# Mutating an antibody Fv against a bacterial muconolactone isomerase domain

A lone tryptophan stands out in this binding site. It sits on a strand beside a glycine and a lysine, near a helix presenting another lysine, a glutamate and small alanines. The target is a bacterial muconolactone isomerase domain-containing protein, and the binder is an antibody Fv.

Target sequence: MALFFVRATVTPPAGMPARTLYEIWDREAQAALKAMEAGVIKGLWKVAGQRVVIGILDLPDGDAIDQAIASLPIMQEMGPSVSWEVLPVRPYENFAADLRKAVSGS

Starting design: VH: EVQLEESGPELVKPGASVKISCKASGYDFTDYYINWLRQKPGQGLEWIGWVETFLTRLNEKFKDKATLTADTSSSIVYMHLSSLTSDDNAVYFCTRVDLLESSDYWGEGTLLTVSS VL: DILMTQTPLSLPVSLGDQASISCRSSQSLLNLQGKNLLEWYLQKPGQSPTLLIYKASNRISGVPDRFSGSGSGTDFTLKISRVEAEDLGVYYCFQRFSSPNTFGAGTKLEVK

Every structure and outcome here is computed from a predicted interface, with nothing measured. Numbering is sequential along each chain and follows no antibody scheme. Each design is compared with the reference, the best so far, beginning with the starting Fv. Mutations carry forward only when a design becomes the reference.

## Heavy-chain Y33S + R57I + D98E

Heavy-chain Y33 lies against target K34, A35 and A38, R57 hydrogen-bonds to the backbone of target G39 and D58, and D98 grazes target K34. Once these mutations are made, the predicted interaction is badly undermined. No reliable pose emerges. Losing both an aromatic ring and a hydrogen-bond donor is a plausible cause, but their effects can't be separated.

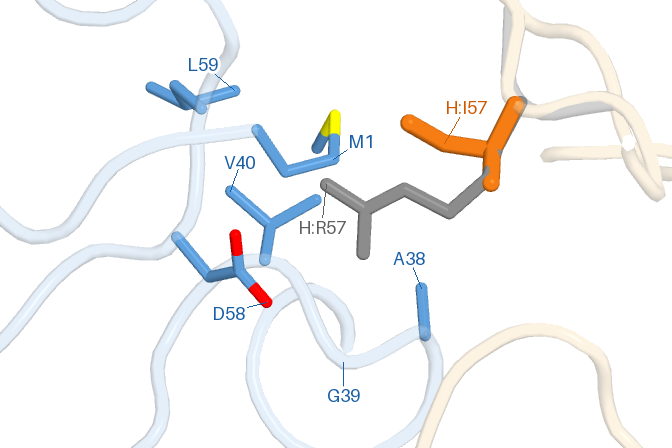
Heavy-chain R57I overlaid on the earlier pose near target G39 and D58, with the old side chain gray, the new one orange and target residues blue. Only one of the repeated predictions is pictured each time, with dashes for its possible hydrogen bonds; the text goes by what most predictions agree on, which may be fewer bonds.

## Heavy-chain Y32L + F54V + L55Y

Heavy-chain Y32 rests on target K34, F54 covers target Q67 and S71, and L55 brushes target L59, Q67 and A68. Predicted binding deteriorates sharply after these mutations. The model can't place the antibody confidently, so there are no contacts to show which change matters.

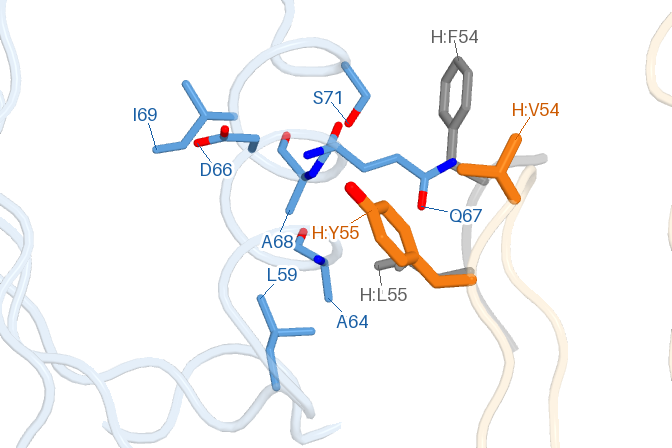
Heavy-chain L55Y and F54V overlaid on the earlier pose near target Q67, A68 and S71.

## Heavy-chain F54T + L99R + light-chain Q33Y

Heavy-chain F54 contacts target Q67 and S71, and L99 leans on target E37. Light-chain Q33 fits against target M36, G43 and W45 and hydrogen-bonds to the L44 backbone. With these mutations applied, binding is expected to be greatly reduced. The pose is uncertain. Arginine beside a glutamate looks attractive, but any benefit is hidden in this combination.

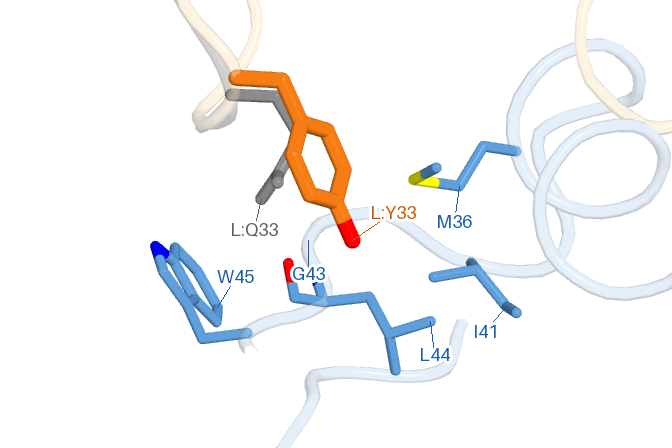
Light-chain Q33Y overlaid on the earlier pose near target M36, L44 and W45.

## Heavy-chain R57N

This mutation replaces the CDR-H2 arginine that reaches the backbone of target G39 and D58. Once it is made, the modelled interaction is weakened, and no dependable pose remains. Asparagine can donate hydrogen bonds too, but is probably too short to bridge those backbone positions, and it lacks the positive charge.

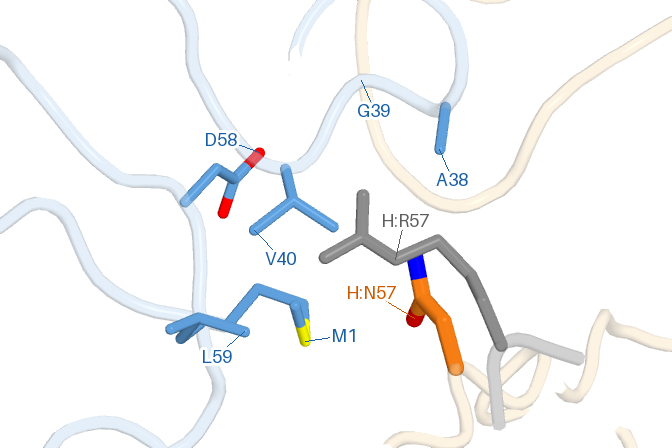
Heavy-chain R57N beside target G39, V40 and D58.

## Heavy-chain Y33K + L100V + light-chain R96Q

All three residues face one target helix: heavy-chain Y33 at K34, A35 and A38, heavy-chain L100 at Q30, L33 and K34, and light-chain R96 at E37. Computed binding deteriorates severely, leaving no trustworthy pose. Putting a lysine near target K34 while removing a positive charge near E37 may be unfavorable, though neither is tested alone.

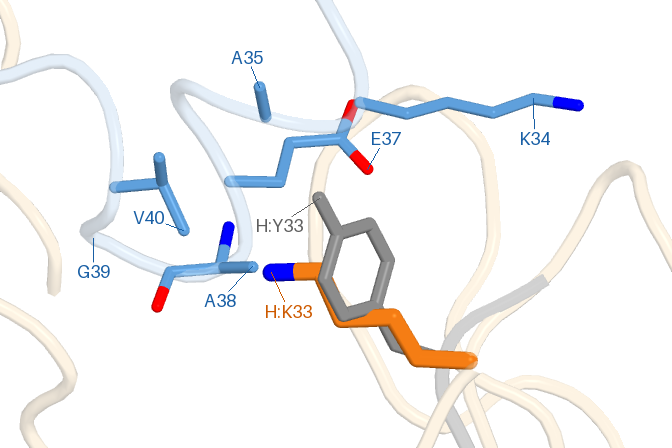
Heavy-chain Y33K overlaid on the earlier pose near target K34, A35 and A38.

## Light-chain S98D

Light-chain S98, in CDR-L3, only skims target K42. With S98D applied, predicted binding is enhanced, and this design becomes the reference.

The aspartate forms a salt bridge with target K42, which probably outweighs its closeness to the like-charged target D58. Elsewhere, the backbone of heavy-chain L99 and L100 gains hydrogen bonds to target E37, although heavy-chain D98 also comes near that acid. Part of the benefit may therefore come from how CDR-H3 settles.

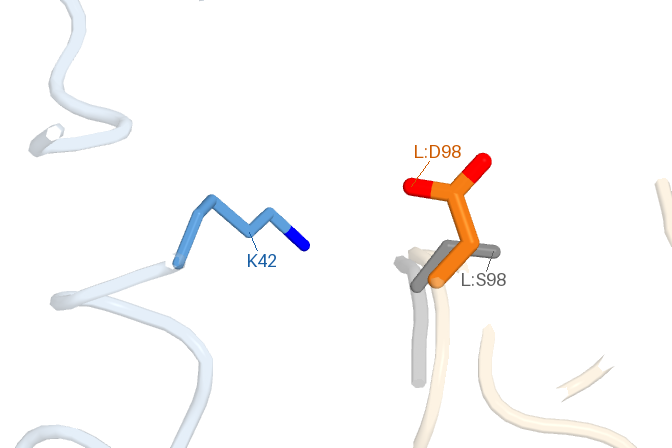
Light-chain S98D beside target K42.

## Heavy-chain Y33G + L55R + light-chain L32F

Heavy-chain Y33 covers target K34, A35 and A38, while L55 lightly touches target L59 and Q67. Light-chain L32 sits against target K42, G43 and W45. Once these mutations are made, the predicted interaction is seriously undermined, with no settled pose. Glycine removes the tyrosine's whole packing surface, making it a suspect, but the other changes could contribute.

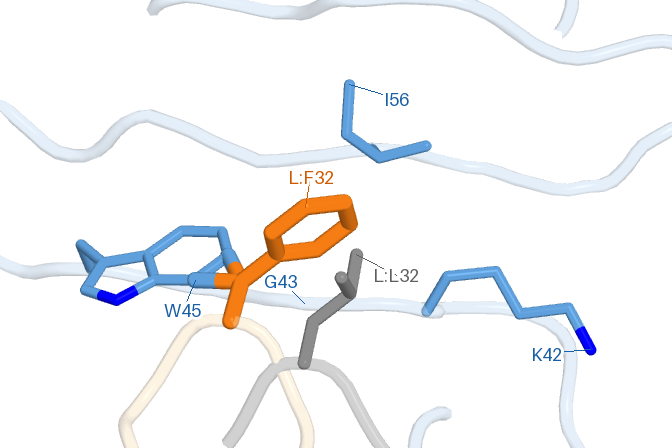
Light-chain L32F beside target K42, G43, W45 and I56.

## Light-chain D98P

Light-chain D98 pairs with target K42 and lies close to target D58. Modelled binding deteriorates steeply after D98P, and the antibody has no convincing placement. Proline can't form the salt bridge, but the original serine couldn't either and still gave a pose. That suggests proline also distorts CDR-L3, where the adjacent F97 backbone bonds to target K42.

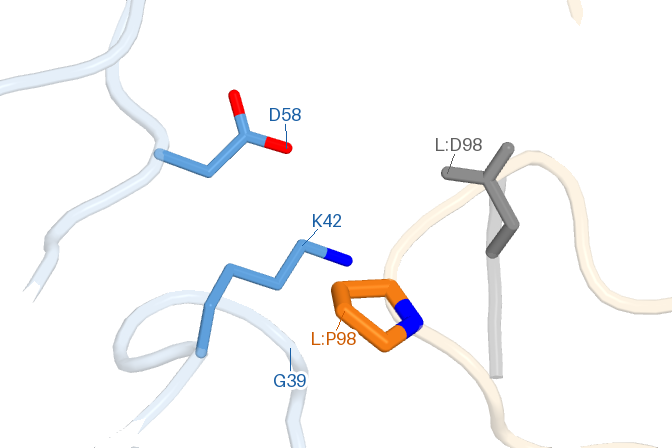
Light-chain D98P overlaid on the earlier pose near target G39, K42 and D58.

## Heavy-chain L100S

Heavy-chain L100 contacts target L33 and K34, and its backbone hydrogen-bonds to target E37. With L100S applied, predicted binding is roughly maintained, and the reference stays. Serine makes only glancing contact with target Q30, K34 and E37, so the leucine's packing apparently contributes little.

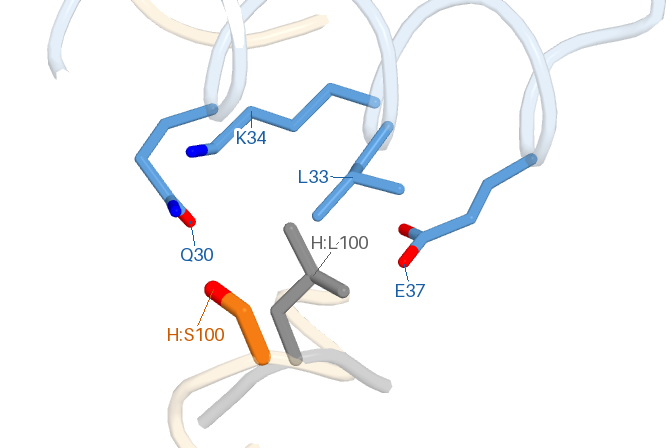
Heavy-chain L100S beside target Q30, L33, K34 and E37.

## Heavy-chain R57K + L100V + light-chain D98Y

Heavy-chain R57 bonds to the backbone of target G39 and D58, L100 meets target L33, K34 and E37, and light-chain D98 pairs with target K42. Once all three are mutated, the computed interaction is greatly weakened and the pose is unresolved. Lysine keeps arginine's charge without its branched hydrogen-bonding head, and tyrosine gives up the salt bridge. Either could matter.

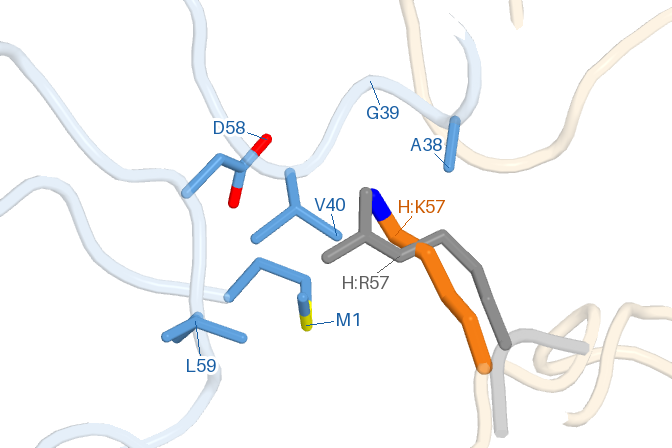
Heavy-chain R57K beside target G39, V40 and D58.

## Heavy-chain L55Y

Heavy-chain L55 has only slight contact with target L59 and Q67. Predicted binding deteriorates after L55Y, even though the tyrosine packs against target Q67 and A68 and hydrogen-bonds to the backbone of A64 and A68.

Meanwhile, heavy-chain L99 and L100 lose their backbone bonds to target E37, and heavy-chain D98 moves away from it. The larger ring may shift the antibody, gaining contacts on one helix at the expense of more useful ones on the other.

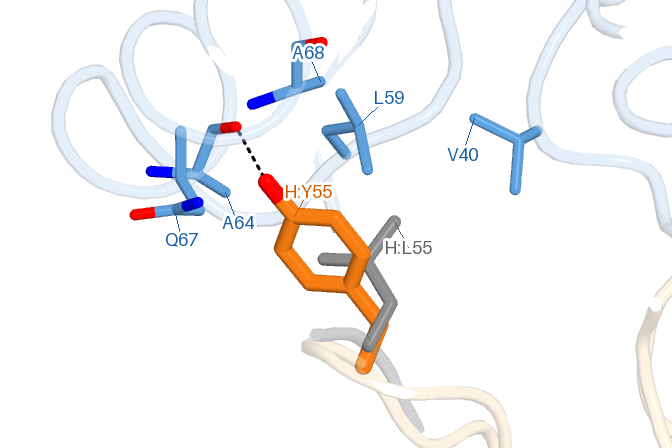
Heavy-chain L55Y beside target A64, Q67 and A68.

## Heavy-chain D31K + S102G + light-chain Q33N

The heavy-chain D31 backbone bonds to target K34, while S102 has no consistent target contact. Light-chain Q33 nestles against target M36, G43 and W45 and bonds to the L44 backbone. With these mutations applied, expected binding is much reduced, and no clear pose is found. The shorter asparagine might miss target L44, or glycine might loosen CDR-H3.

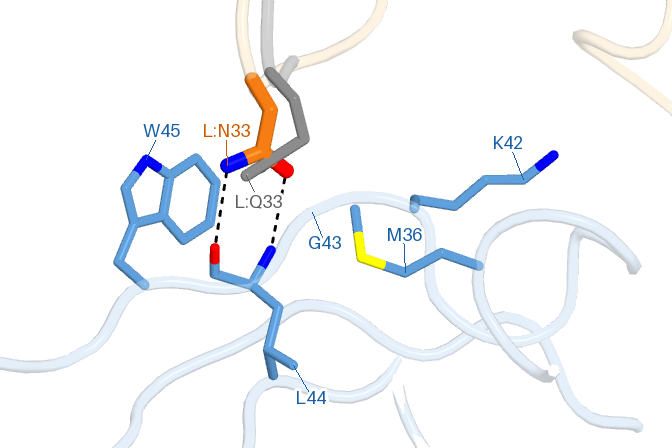
Light-chain Q33N beside target M36, G43, L44 and W45.

## Light-chain Q33H

Here only the glutamine facing target M36, G43, L44 and W45 changes. Once Q33H is made, the predicted interaction is greatly strengthened, giving a new reference.

Histidine keeps the hydrogen bond to the target L44 backbone and the surrounding packing, and now packs against L44 as well. A compact, flat ring with a polar nitrogen seems well suited to exposed backbone flanked by methionine and tryptophan. Heavy-chain L100 also gains packing on target E37, while light-chain L32 loses it on target G43.

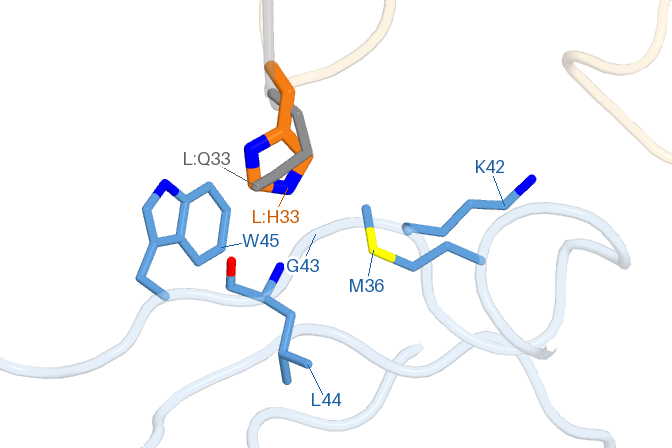
Light-chain Q33H beside target M36, G43, L44 and W45.

## Heavy-chain L99K + light-chain H33L + R96H

Heavy-chain L99 and light-chain R96 both press against target E37, with L99 adding a backbone hydrogen bond. Light-chain H33 occupies the patch around target L44 and W45. Computed binding deteriorates drastically after these mutations, without a credible pose. Leucine's side chain can't replace histidine's hydrogen bond, though disturbing the surroundings of target E37 may matter as much.

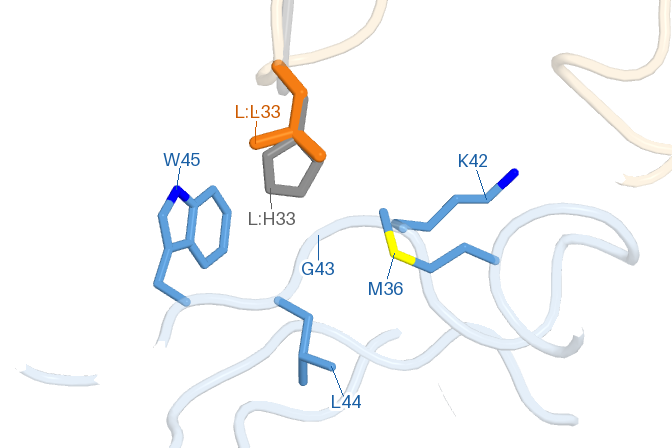
Light-chain H33L overlaid on the earlier pose near target M36, L44 and W45.

## Heavy-chain Y32M + Y33R + light-chain L32Y

Heavy-chain Y32 touches target K34, Y33 spans target K34, A35 and A38, and light-chain L32 contacts target K42 and W45. With these mutations applied, predicted binding is strongly reduced.

Light-chain Y32 packs against target K42, G43, W45 and I56 and forms a backbone-to-backbone bond with K42. However, heavy-chain M32 loses steady contact, and R33 bonds to the target K34 backbone and touches A38 but leaves A35. Heavy-chain W50 loses its hold on target A38, R57 loses its bond to target G39, and heavy-chain R96 nears the like-charged target K34. These heavy-chain disruptions likely outweigh the added packing.

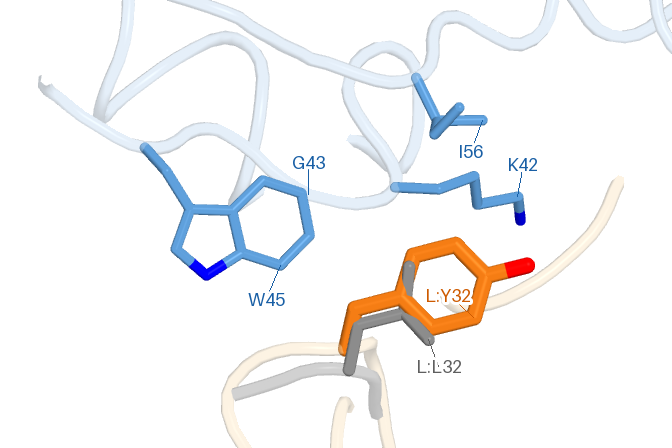
Light-chain L32Y beside target K42, G43, W45 and I56.

## Heavy-chain D31K + light-chain I60L + F97W

Heavy-chain D31 and light-chain F97 make backbone hydrogen bonds to target K34 and K42, respectively. Light-chain I60 has no lasting target contact. Once these mutations are made, the modelled interaction is strengthened, and all three enter the reference.

Light-chain W97 keeps the backbone bond and adds packing against target K42, plausibly because the broad ring suits lysine's hydrocarbon stem. Heavy-chain K31 only brushes target K34, which gains a salt bridge with heavy-chain E101. Light-chain L60 stays out of contact. Light-chain L32 regains target G43, while heavy-chain L100 and light-chain R96 lose packing on target E37. No single mutation can take the credit.

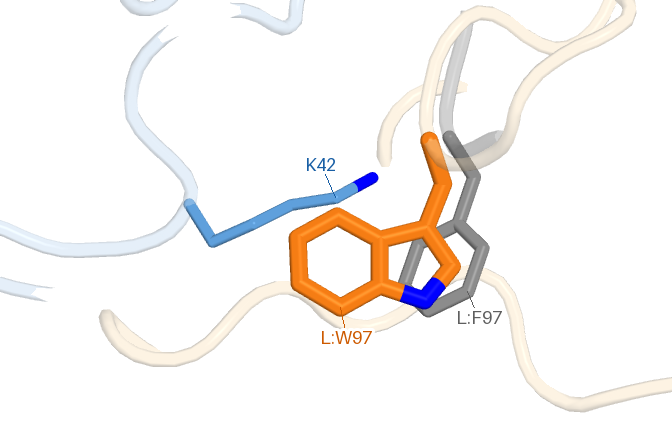
Light-chain F97W beside target K42.

## Heavy-chain F54V

Heavy-chain F54 lies against target Q67 and S71, with a backbone hydrogen bond to Q67. Predicted binding remains comparable after F54V, so the reference stays. Valine retains only the target S71 contact, and heavy-chain L55 also stops packing against target Q67. This edge of the site apparently contributes little.

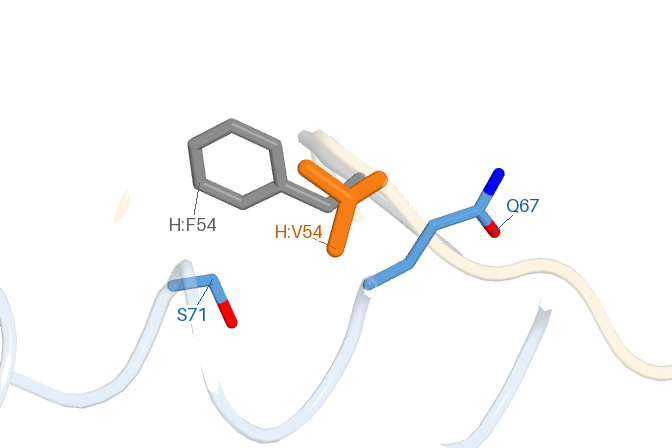
Heavy-chain F54V beside target Q67 and S71.

## The final design and what the target wants

The best design carries heavy-chain D31K and light-chain Q33H + I60L + F97W + S98D. It is predicted to bind far better than the start, with a confidently modelled interface.

Final design: VH: EVQLEESGPELVKPGASVKISCKASGYDFTKYYINWLRQKPGQGLEWIGWVETFLTRLNEKFKDKATLTADTSSSIVYMHLSSLTSDDNAVYFCTRVDLLESSDYWGEGTLLTVSS VL: DILMTQTPLSLPVSLGDQASISCRSSQSLLNLHGKNLLEWYLQKPGQSPTLLIYKASNRLSGVPDRFSGSGSGTDFTLKISRVEAEDLGVYYCFQRWDSPNTFGAGTKLEVK

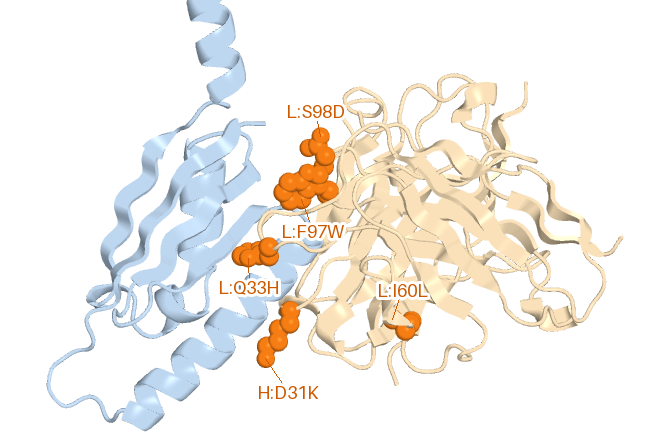
The whole final complex, with the target pale blue, the binder pale orange and side chains that differ from the start as orange spheres.

On the target strand, the predictions most clearly favor histidine at light-chain 33, packing among M36, G43 and W45 while bonding to the L44 backbone. Light-chain L32 and W97 supply hydrophobic surface against target K42. Aspartate is favored at light-chain 98, although its salt bridge is absent from the final model and it remains near target D58.

Around target K34 to V40, the predictions favor keeping aromatic heavy-chain Y33 and W50 over the alanines, and the long heavy-chain R57 reaching the G39 and D58 backbone. Every Y33 replacement fares badly, though always alongside other mutations. Target K34 pairs with acidic heavy-chain D98 and E101, while target E37 is held by the CDR-H3 backbone and light-chain R96.

Smaller side chains appear tolerated at heavy-chain 54 and 100, as valine and serine respectively. The predictions argue against asparagine at heavy-chain 57, proline at light-chain 98 and tyrosine at heavy-chain 55, whose extra contacts come with the loss of CDR-H3 backbone bonds to target E37.